Mutating a minibinder against an archaeal PhoU-related protein

An exposed phenylalanine stands out at this site, lying on a helical surface between a cluster of acidic side chains and a short loop. It belongs to the target, an archaeal phosphate transport regulator related to PhoU, paired here with a 75-residue minibinder. The structures and every effect on binding described below come from computer prediction, and none is measured.

Target sequence: MGLKEWILPQDKHFFNMLENESQNVLDGSTAFLDLLNNYESIKEKQQKIKDIEHQGDDFVHEIFEELNKTFITPIDHEDISKLASAFDDVLDYIDGTATRLVLYDIQKPEENMLKLAEVLLKQATELNQALSGLRNIKNPKEIERRCIEVNRLENIADDLYKTSVADLFKRKDAIEIMKLKEVYERLEFATDKCEDAANVISDIVVKNS

Starting binder sequence: MSERRARRIIREVAQGDSHTYVDVFYAWYLKKKAKRQGASLAEIRAYQNETVARLGREHGLSRRQRRLLRLLLAP

Backbone model:
Amino acid sequence: MGLKEWILPQDKHFFNMLENESQNVLDGSTAFLDLLNNYESIKEKQQKIKDIEHQGDDFVHEIFEELNKTFITPIDHEDISKLASAFDDVLDYIDGTATRLVLYDIQKPEENMLKLAEVLLKQATELNQALSGLRNIKNPKEIERRCIEVNRLENIADDLYKTSVADLFKRKDAIEIMKLKEVYERLEFATDKCEDAANVISDIVVKNS
Amino acid sequence: MSERRARRIIREVAQGDSHTYVDVFYAWYLKKKAKRQGASLAEIRAYQNETVARLGREHGLSRRQRRLLRLLLAP
């Protein structure tokens, strides 16, 4: 009873930190789609994505620091840890993809890379909206619907990945195949991590409804 | 090692202590990130050795818990 106001400010703080990280994932996904759609000055655009990823590292560090200071949290320590890690893994794979486009001197983005990036941006958007609902769960069905949509989008990404890799192996240049396969892999890994985040959010809803 | 198995090991090391869980999870997260960013085998082993010793002292980990933590942080 006497701790109510103390708990409420700290509850807001954890949700603020998680939302900052989720927004950073959305920003990174948006920046990556822009890099592919406007394939000019990609080293400069890759640096922007790297900076977003570094900011994500700082958000994760802050979250874990606060978890270590806090005995009672609005959501289990384990769930906050898993969610923060999954969001940062998305950013890490986006950064890894952009880095490879520069390092491997990929001259032009492929159509299916654009489609994967569009799927990823849709996933990041759904996650951001689902996360905002966790502060005060009034509509658990809506949060679950968004998590289901993230999973559906991952199925589309998986199919795009498989088709793209199959088509790559029809080409002559083994080095080109290896370079492009690494790019496609990291994009699919990013969409898989979005699904992981959605599954954590779904578990949180079940536990706290 | 799969992430599912890693998460089970983290819980086994923590044995229900939330703060131990958080520190061990973060140590694993940092190792994953370093590997993705190209850290060498030697760098990961040095991190493993230092982190097992440090977290073992900070959380009073048993010999079994330290062995599990070493497995979790293996290159």
């Amino acid at each position: 009873m006497g701790l109510k106001e103390w708990i409420l400010p700290q509850d807001k703080h954890f949700f603020n930190m998680l939302e900052n990280e989720s927004q950073n994932v959305l920003d990174g996904s948006t920046a990556f789609l822009d890099l592919l759609n406007n394939y000019e000055s990609i080293k400069e655009k890759q640096q922007k994505i790297k900076d977003i990823e570094h900011q994500g590292d700082d958000f994760v560090h802050e979250i874990f620091e606060e978890l270590n200071k806090t005995f009672i949290t609005p959501i289990d320590h384990e769930d906050i840890s898993k969610l923060a890690s999954a969001f940062d893994d998305v950013l890490d794979y986006i950064d890894g993809t952009a880095t490879r486009l520069v390092l491997y001197d990929i001259q032009k983005p492929e159509e299916n890379m654009l489609k994967l990036a569009e799927v990823l941006l849709k996933q990041a958007t759904e996650l951001n909206q689902a996360l905002s609902g966790l502060r005060n769960i009034k509509n658990p069905k809506e949060i679950e619907r968004r998590c289901i949509e993230v999973n559906r989008l991952e199925n589309i990404a998986d199919d795009l990945y498989k088709t793209s890799v199959a088509d790559l192996f029809k080409r002559k240049d083994a080095i080109e195949i290896m370079k492009l396969k690494e790019v496609y892999e990291r994009l699919e890994f990013a969409t898989d991590k979005c699904e992981d985040a959605a599954n954590v959010i779904s578990d949180i809803v079940v536990k706290n409804s | 090692m799969s992430e599912r198995r890693a998460r089970r090991i983290i819980r086994e090391v923590a044995q229900g202590d939330s703060h131990t869980y958080v520190d061990v999870f973060y140590a694993w997260y940092l190792k994953k990130k370093a590997k993705r960013q190209g850290a060498s085998l030697a760098e990961i082993r040095a991190y493993q050795n230092e982190t097992v010793a440090r977290l073992g002292r900070e959380h009073g980990l048993s010999r079994r818990q330290r062995r599990l933590l070493r497995l979790l942080l293996a290159p």

In the starting model, the binder's second helix makes most of the contacts. Binder V22, F25 and Y26 surround that phenylalanine, target F64. Toward one end of the helix, binder S18 and H19 meet target H77 and N68, and toward the other, binder Y29, K32, K33 and R36 face the target's acidic E53, D57, D88, D89 and D92. The binder's first helix adds E3, R7 and R11. Each variant is a single mutation of the parent, meaning the best design up to that point.

1. Y29H is predicted to bind more tightly than the starting design. The tyrosine, midway along the second helix, rests against target V60 and D88 and hydrogen bonds to D88. Histidine gives up V60 but lies against both S85 and D88 and hydrogen bonds to each, while binder K33 and Q37 gain contacts with target D92. A smaller ring with two polar nitrogens seems to suit this polar patch better. Y29H is carried forward.

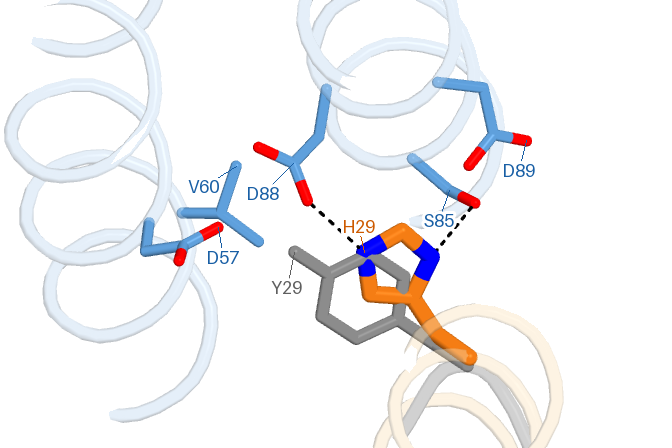
Binder Y29H, with the old side chain in gray, the new one in orange, and target D57, V60, S85, D88 and D89 in blue. Dashes in these pictures mark polar contacts in a single prediction; some don't hold up in repeat predictions, and the text doesn't count them.

2. With S18Y, predicted affinity is higher. Serine, near the start of the second helix, reaches only target H77. Tyrosine keeps that contact and extends to L67 and T70, hydrogen bonding to their backbones. Binder Y21 also comes up against target H77, and binder K33 shifts its packing from D92 to D57. The ring probably helps by covering surface beside the target's loop that serine leaves open. The parent now carries Y29H and S18Y.

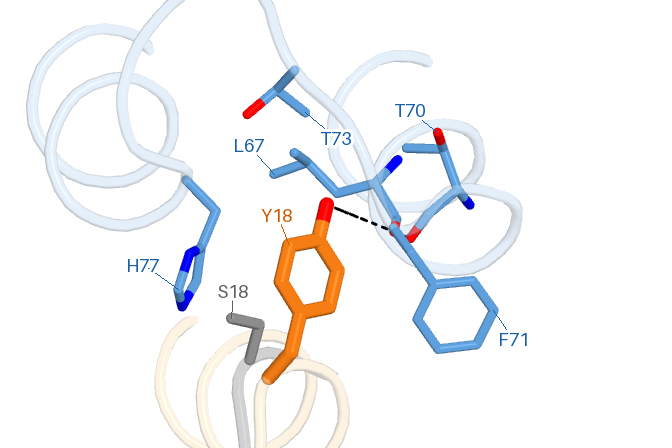
Binder S18Y beside target L67, T70, F71, T73 and H77.

3. Y18W leaves predicted affinity about the same. Tryptophan loses the backbone hydrogen bonds and the L67 contact, and instead spreads over target N68, T70, F71 and H77. Binder Y21 no longer touches H77. The broader ring may make up for the lost bonds, or those bonds may be worth little. The parent keeps Y18.

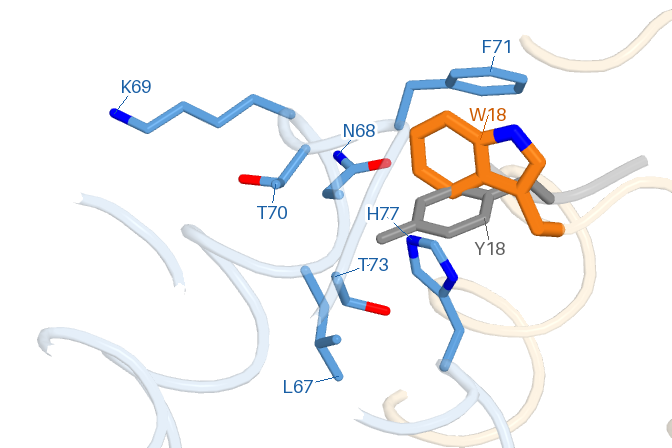
Binder Y18W with the target stretch from L67 to F71, plus T73 and H77.

4. F25M is a much poorer predicted binder. The phenylalanine sits at the center of the interface, against target F64, S81, K82 and S85. Methionine still reaches F64, S81 and K82 but loses S85. That is a small change in contacts for so large a drop, which suggests that a flat, rigid ring fills this space in a way a flexible chain cannot. F25 stays.

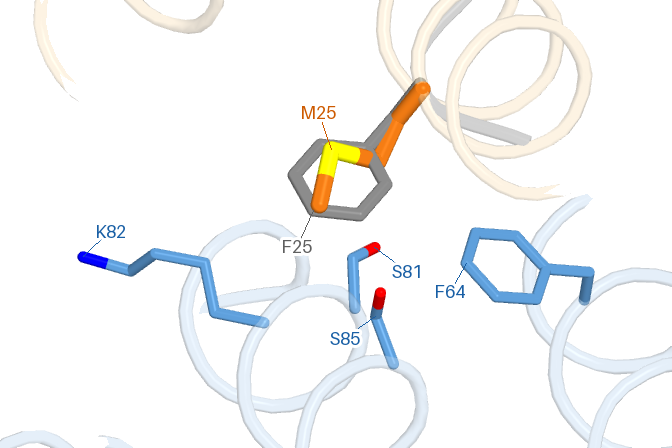
Binder F25M among target F64, S81, K82 and S85.

5. Y18T is predicted to bind more weakly than the parent. Threonine touches only target H77, as the original serine does, and the tyrosine's packing and backbone bonds at L67 and T70 disappear. Together with the tryptophan result, this points to a need for a side chain large enough to reach the loop. The mutation is dropped.

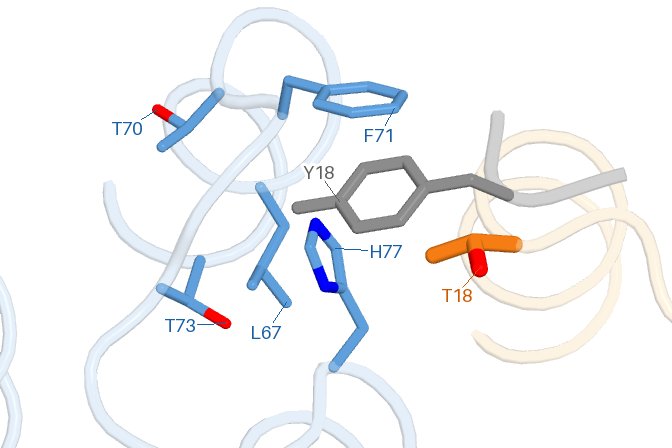
Binder Y18T shown with target L67, T70, F71 and H77.

6. E3W, in the binder's first helix, lowers predicted affinity sharply. The glutamate forms a salt bridge with target K193, although it also lies near the like charges of D89 and D196. Tryptophan leans on target K82 and A86 instead, and binder R7 loses its packing against K82. Relief from the nearby acids apparently does not pay for the lost salt bridge and the disturbance around K82. The parent retains E3.

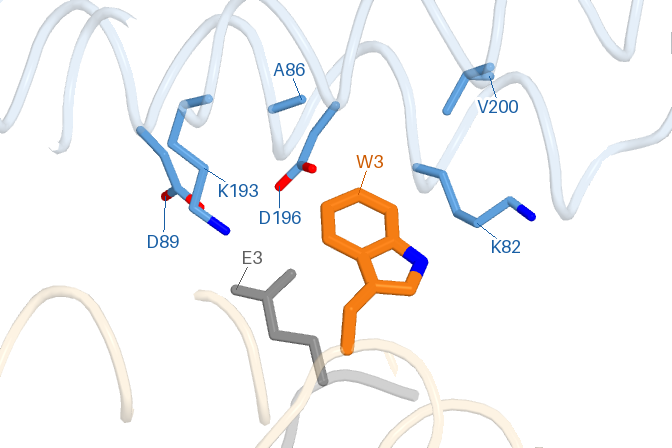
Binder E3W with target K82, A86, D89, K193 and D196.

7. H29S is predicted to bind far more weakly. The parent's histidine fits against target S85 and D88 and hydrogen bonds to both. With serine, the binder cannot be placed reliably on the target, so there are no new contacts to interpret. Serine can also hydrogen bond, but it is plausibly too short to span a gap that histidine and tyrosine both cross. H29 is kept.

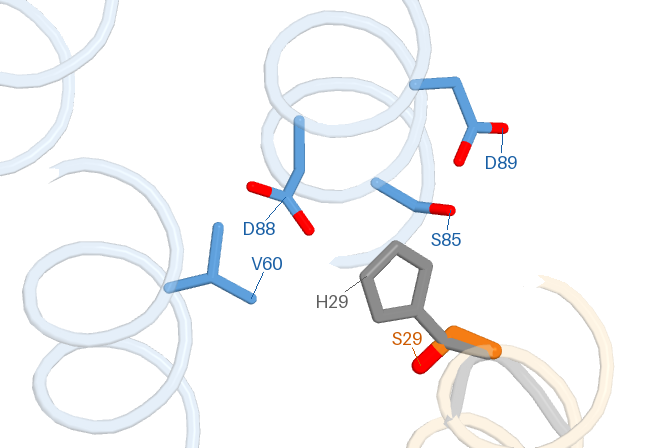
Binder H29S laid onto the parent's pose, near target V60, S85, D88 and D89.

8. For F25R, predicted affinity is far lower. The modelled complex is too uncertain to say what replaces the ring's contacts with target F64, S81, K82 and S85. A likely difficulty is that arginine brings a positive charge into a closely packed spot beside target K82 while removing an aromatic partner for F64. The parent is unchanged.

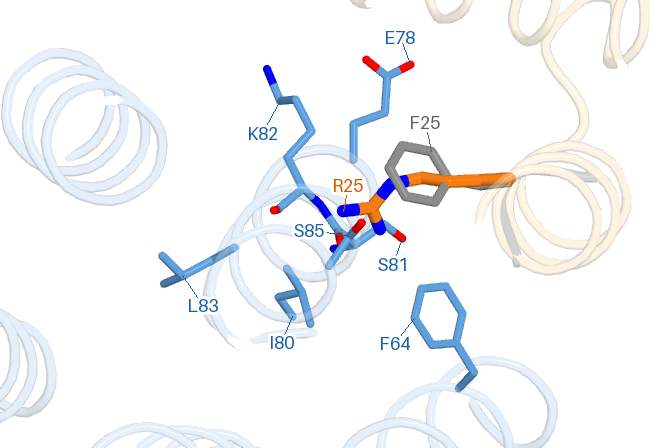
Binder F25R superimposed on the parent's pose, with target F64, E78, S81, K82 and S85.

9. R7I is a better predicted binder. The first-helix arginine lies along target K82, putting two positive charges close together. Isoleucine keeps the contact without the repulsion, which is the simplest explanation, since a lysine's hydrocarbon stem makes a good partner for a nonpolar side chain. Elsewhere, binder V22 gains target N68 and binder K33 settles against D92, while binder Y21 loses target H77 and binder Y18 loses its backbone hydrogen bonds. R7I joins Y29H and S18Y in the parent.

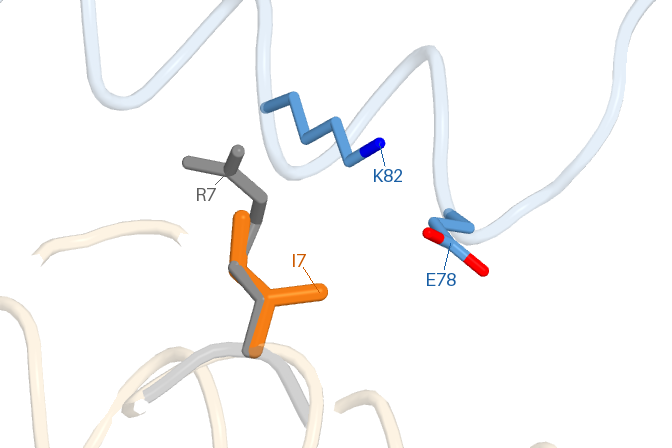
Binder R7I next to target E78 and K82.

10. R36K is predicted to bind more weakly. Both side chains, near the far end of the second helix, form salt bridges with target D89 and D92 and lie against D92 and Y93, so the local contacts do not explain the difference. Binder Q37 gains a hydrogen bond to target E53, while binder V22 loses F64 and N68, possibly through a small shift of the helix. R36 remains.

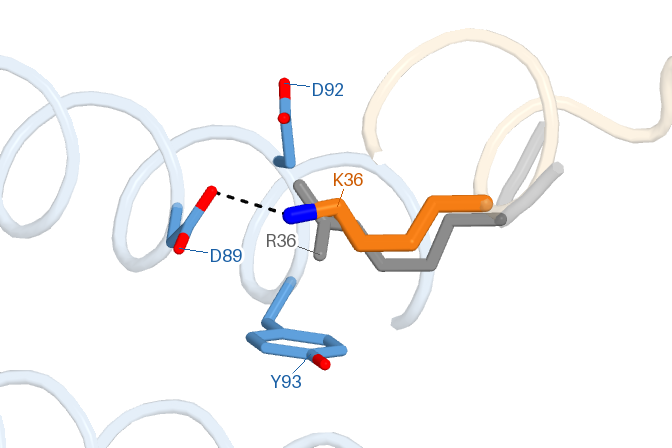
Binder R36K facing target D89, D92 and Y93.

11. Y26S makes a much poorer predicted binder. The tyrosine covers target H61 and F64 and hydrogen bonds to H61, whereas serine retains only a contact with F64. Binder V22 also loses target H77, and binder K33 loses its salt bridge to D92. Removing the ring probably leaves a gap in the central packing, and the mutation is not kept.

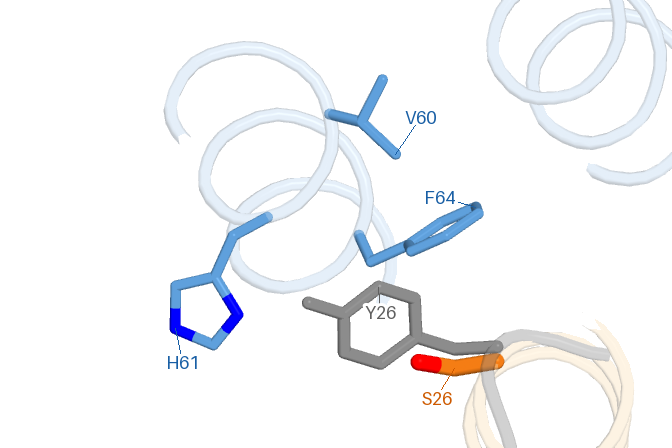
Binder Y26S alongside target V60, H61 and F64.

12. Predicted affinity is lower with F25Y. Tyrosine touches the same target residues as phenylalanine, namely F64, S81, K82 and S85, and the only loss is the salt bridge from binder K33 to target D92. The contacts offer no clear cause, though the added hydroxyl may be awkward to bury without a partner. The penalty is smaller than for methionine or arginine, consistent with the ring itself being valuable. The parent keeps F25.

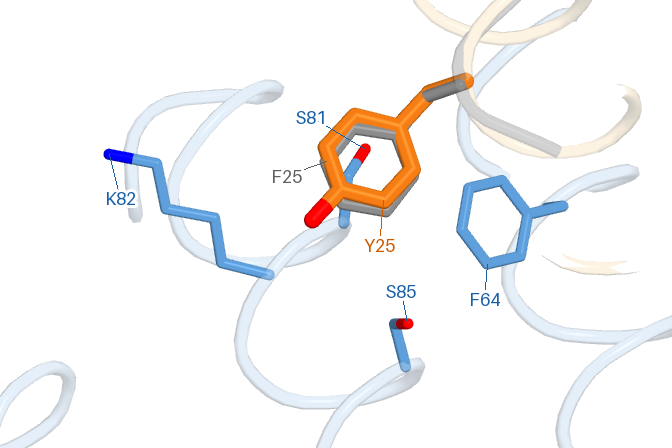
Binder F25Y surrounded by target F64, S81, K82 and S85.

13. V22E is predicted to bind much more weakly. Valine nestles among target F64, L67, N68 and H77. Glutamate finds hydrogen bonds to H77 and S81, but of the original packing only L67 survives. The new bonds probably cannot repay the cost of taking a carboxylate out of water and placing it in a largely nonpolar hollow. V22 stays.

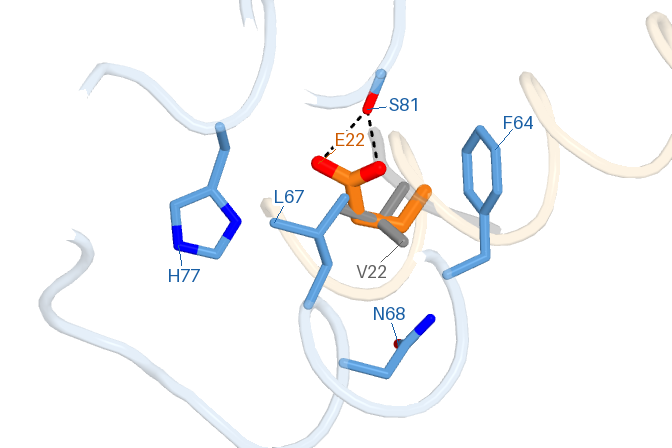
Binder V22E amid target F64, L67, N68, H77 and S81.

14. Y18W, now in the parent that carries R7I, again gives essentially unchanged predicted affinity. Here the tyrosine already lacks its backbone hydrogen bonds, and both rings cover target N68, T70, F71 and H77. A tie in both backgrounds supports the idea that aromatic coverage of the loop matters more than the hydroxyl. Y18 is retained.

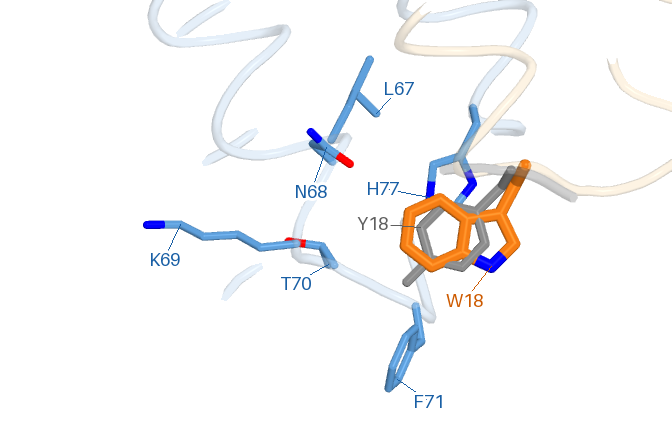
Binder Y18W in the R7I background, with target L67 through F71 and H77.

15. R36P brings a large fall in predicted affinity. Arginine's salt bridges to target D89 and D92 and its contact with Y93 all vanish, and proline only grazes D92. Proline also lacks the backbone NH that a helix uses for hydrogen bonding, so helix strain may add to the loss of charge and reach. This variant is set aside.

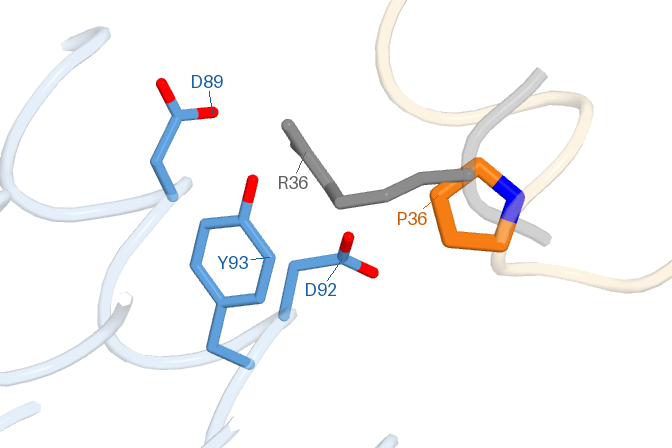
Binder R36P opposite target D89, D92 and Y93.

16. H19R is predicted to bind more tightly. Both residues, early in the second helix, rest against target N68 and hydrogen bond to its backbone. The variant loses a hydrogen bond from the binder's own backbone to N68, as well as the salt bridge between binder K33 and target D92, so the contacts do not account for the gain. Extra positive charge may help against a target that is acidic overall, but that is conjecture. H19R is carried forward.

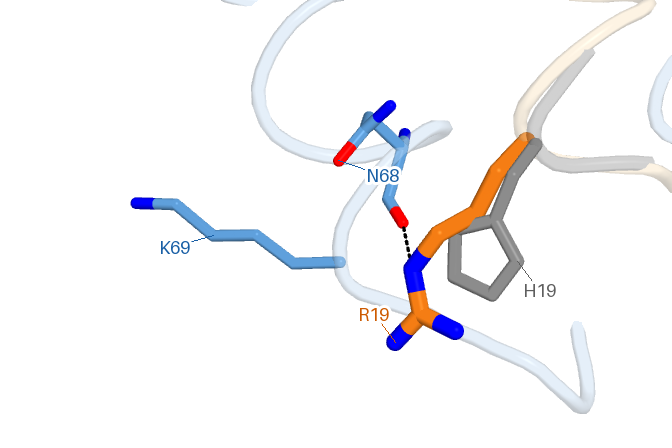
Binder H19R beside target N68 and K69.

17. K33L is a far poorer predicted binder. The parent's lysine reaches into the acidic cluster, forming salt bridges with target E53, D57 and D88 and lying against D92. The leucine variant has no dependable modelled placement, so its contacts are unknown. It presumably leaves those carboxylates without a countercharge and offers them a greasy surface instead. K33 is kept.

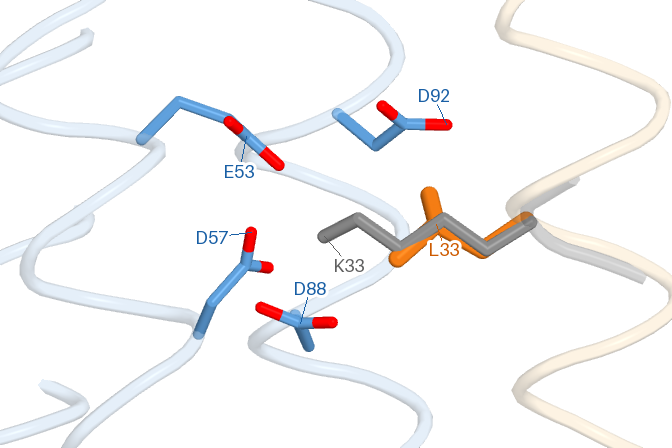
Binder K33L overlaid on the parent's pose, with target E53, D57, D88 and D92.

The best design of the series is variant 16, which combines R7I, S18Y, H19R and Y29H. It is predicted to bind far more tightly than the starting design, and its interface is modelled with confidence.

Final binder sequence: MSERRAIRIIREVAQGDYRTYVDVFYAWHLKKKAKRQGASLAEIRAYQNETVARLGREHGLSRRQRRLLRLLLAP

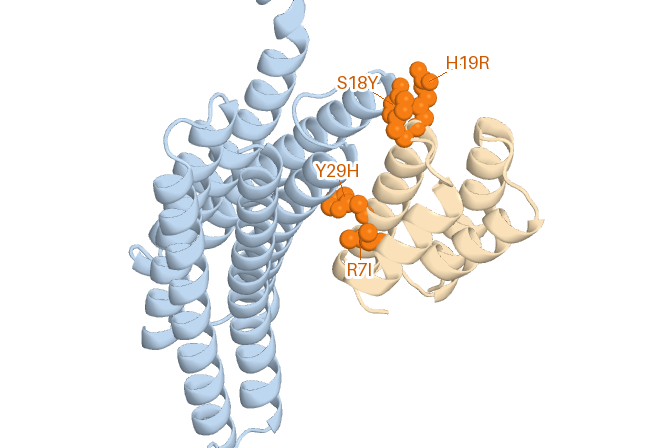
The whole final complex, with the target in pale blue, the binder in pale orange and the side chains from R7I, S18Y, H19R and Y29H as orange spheres.

For this target, the predictions favor a helix with a closely fitted center around target F64: a compact nonpolar residue at binder position 22, phenylalanine at 25 and a large ring such as tyrosine at 26. Toward the acidic cluster, they favor histidine at 29 to pair with target S85 and D88, followed by lysine at 33 and arginine in preference to lysine at 36. At the loop end, tyrosine and tryptophan serve about equally at binder position 18, and arginine is preferred to histidine at 19 for reasons that remain unclear. On the binder's first helix, the favored residues are glutamate at 3, opposite target K193, and isoleucine at 7, against target K82.

The predictions disfavor charge at binder positions 22 and 25, and even mild replacements for F25. They also count against short side chains at 18, 26 and 29, tryptophan in place of E3, and trading the positive charges that face the acidic cluster for leucine at 33 or proline at 36.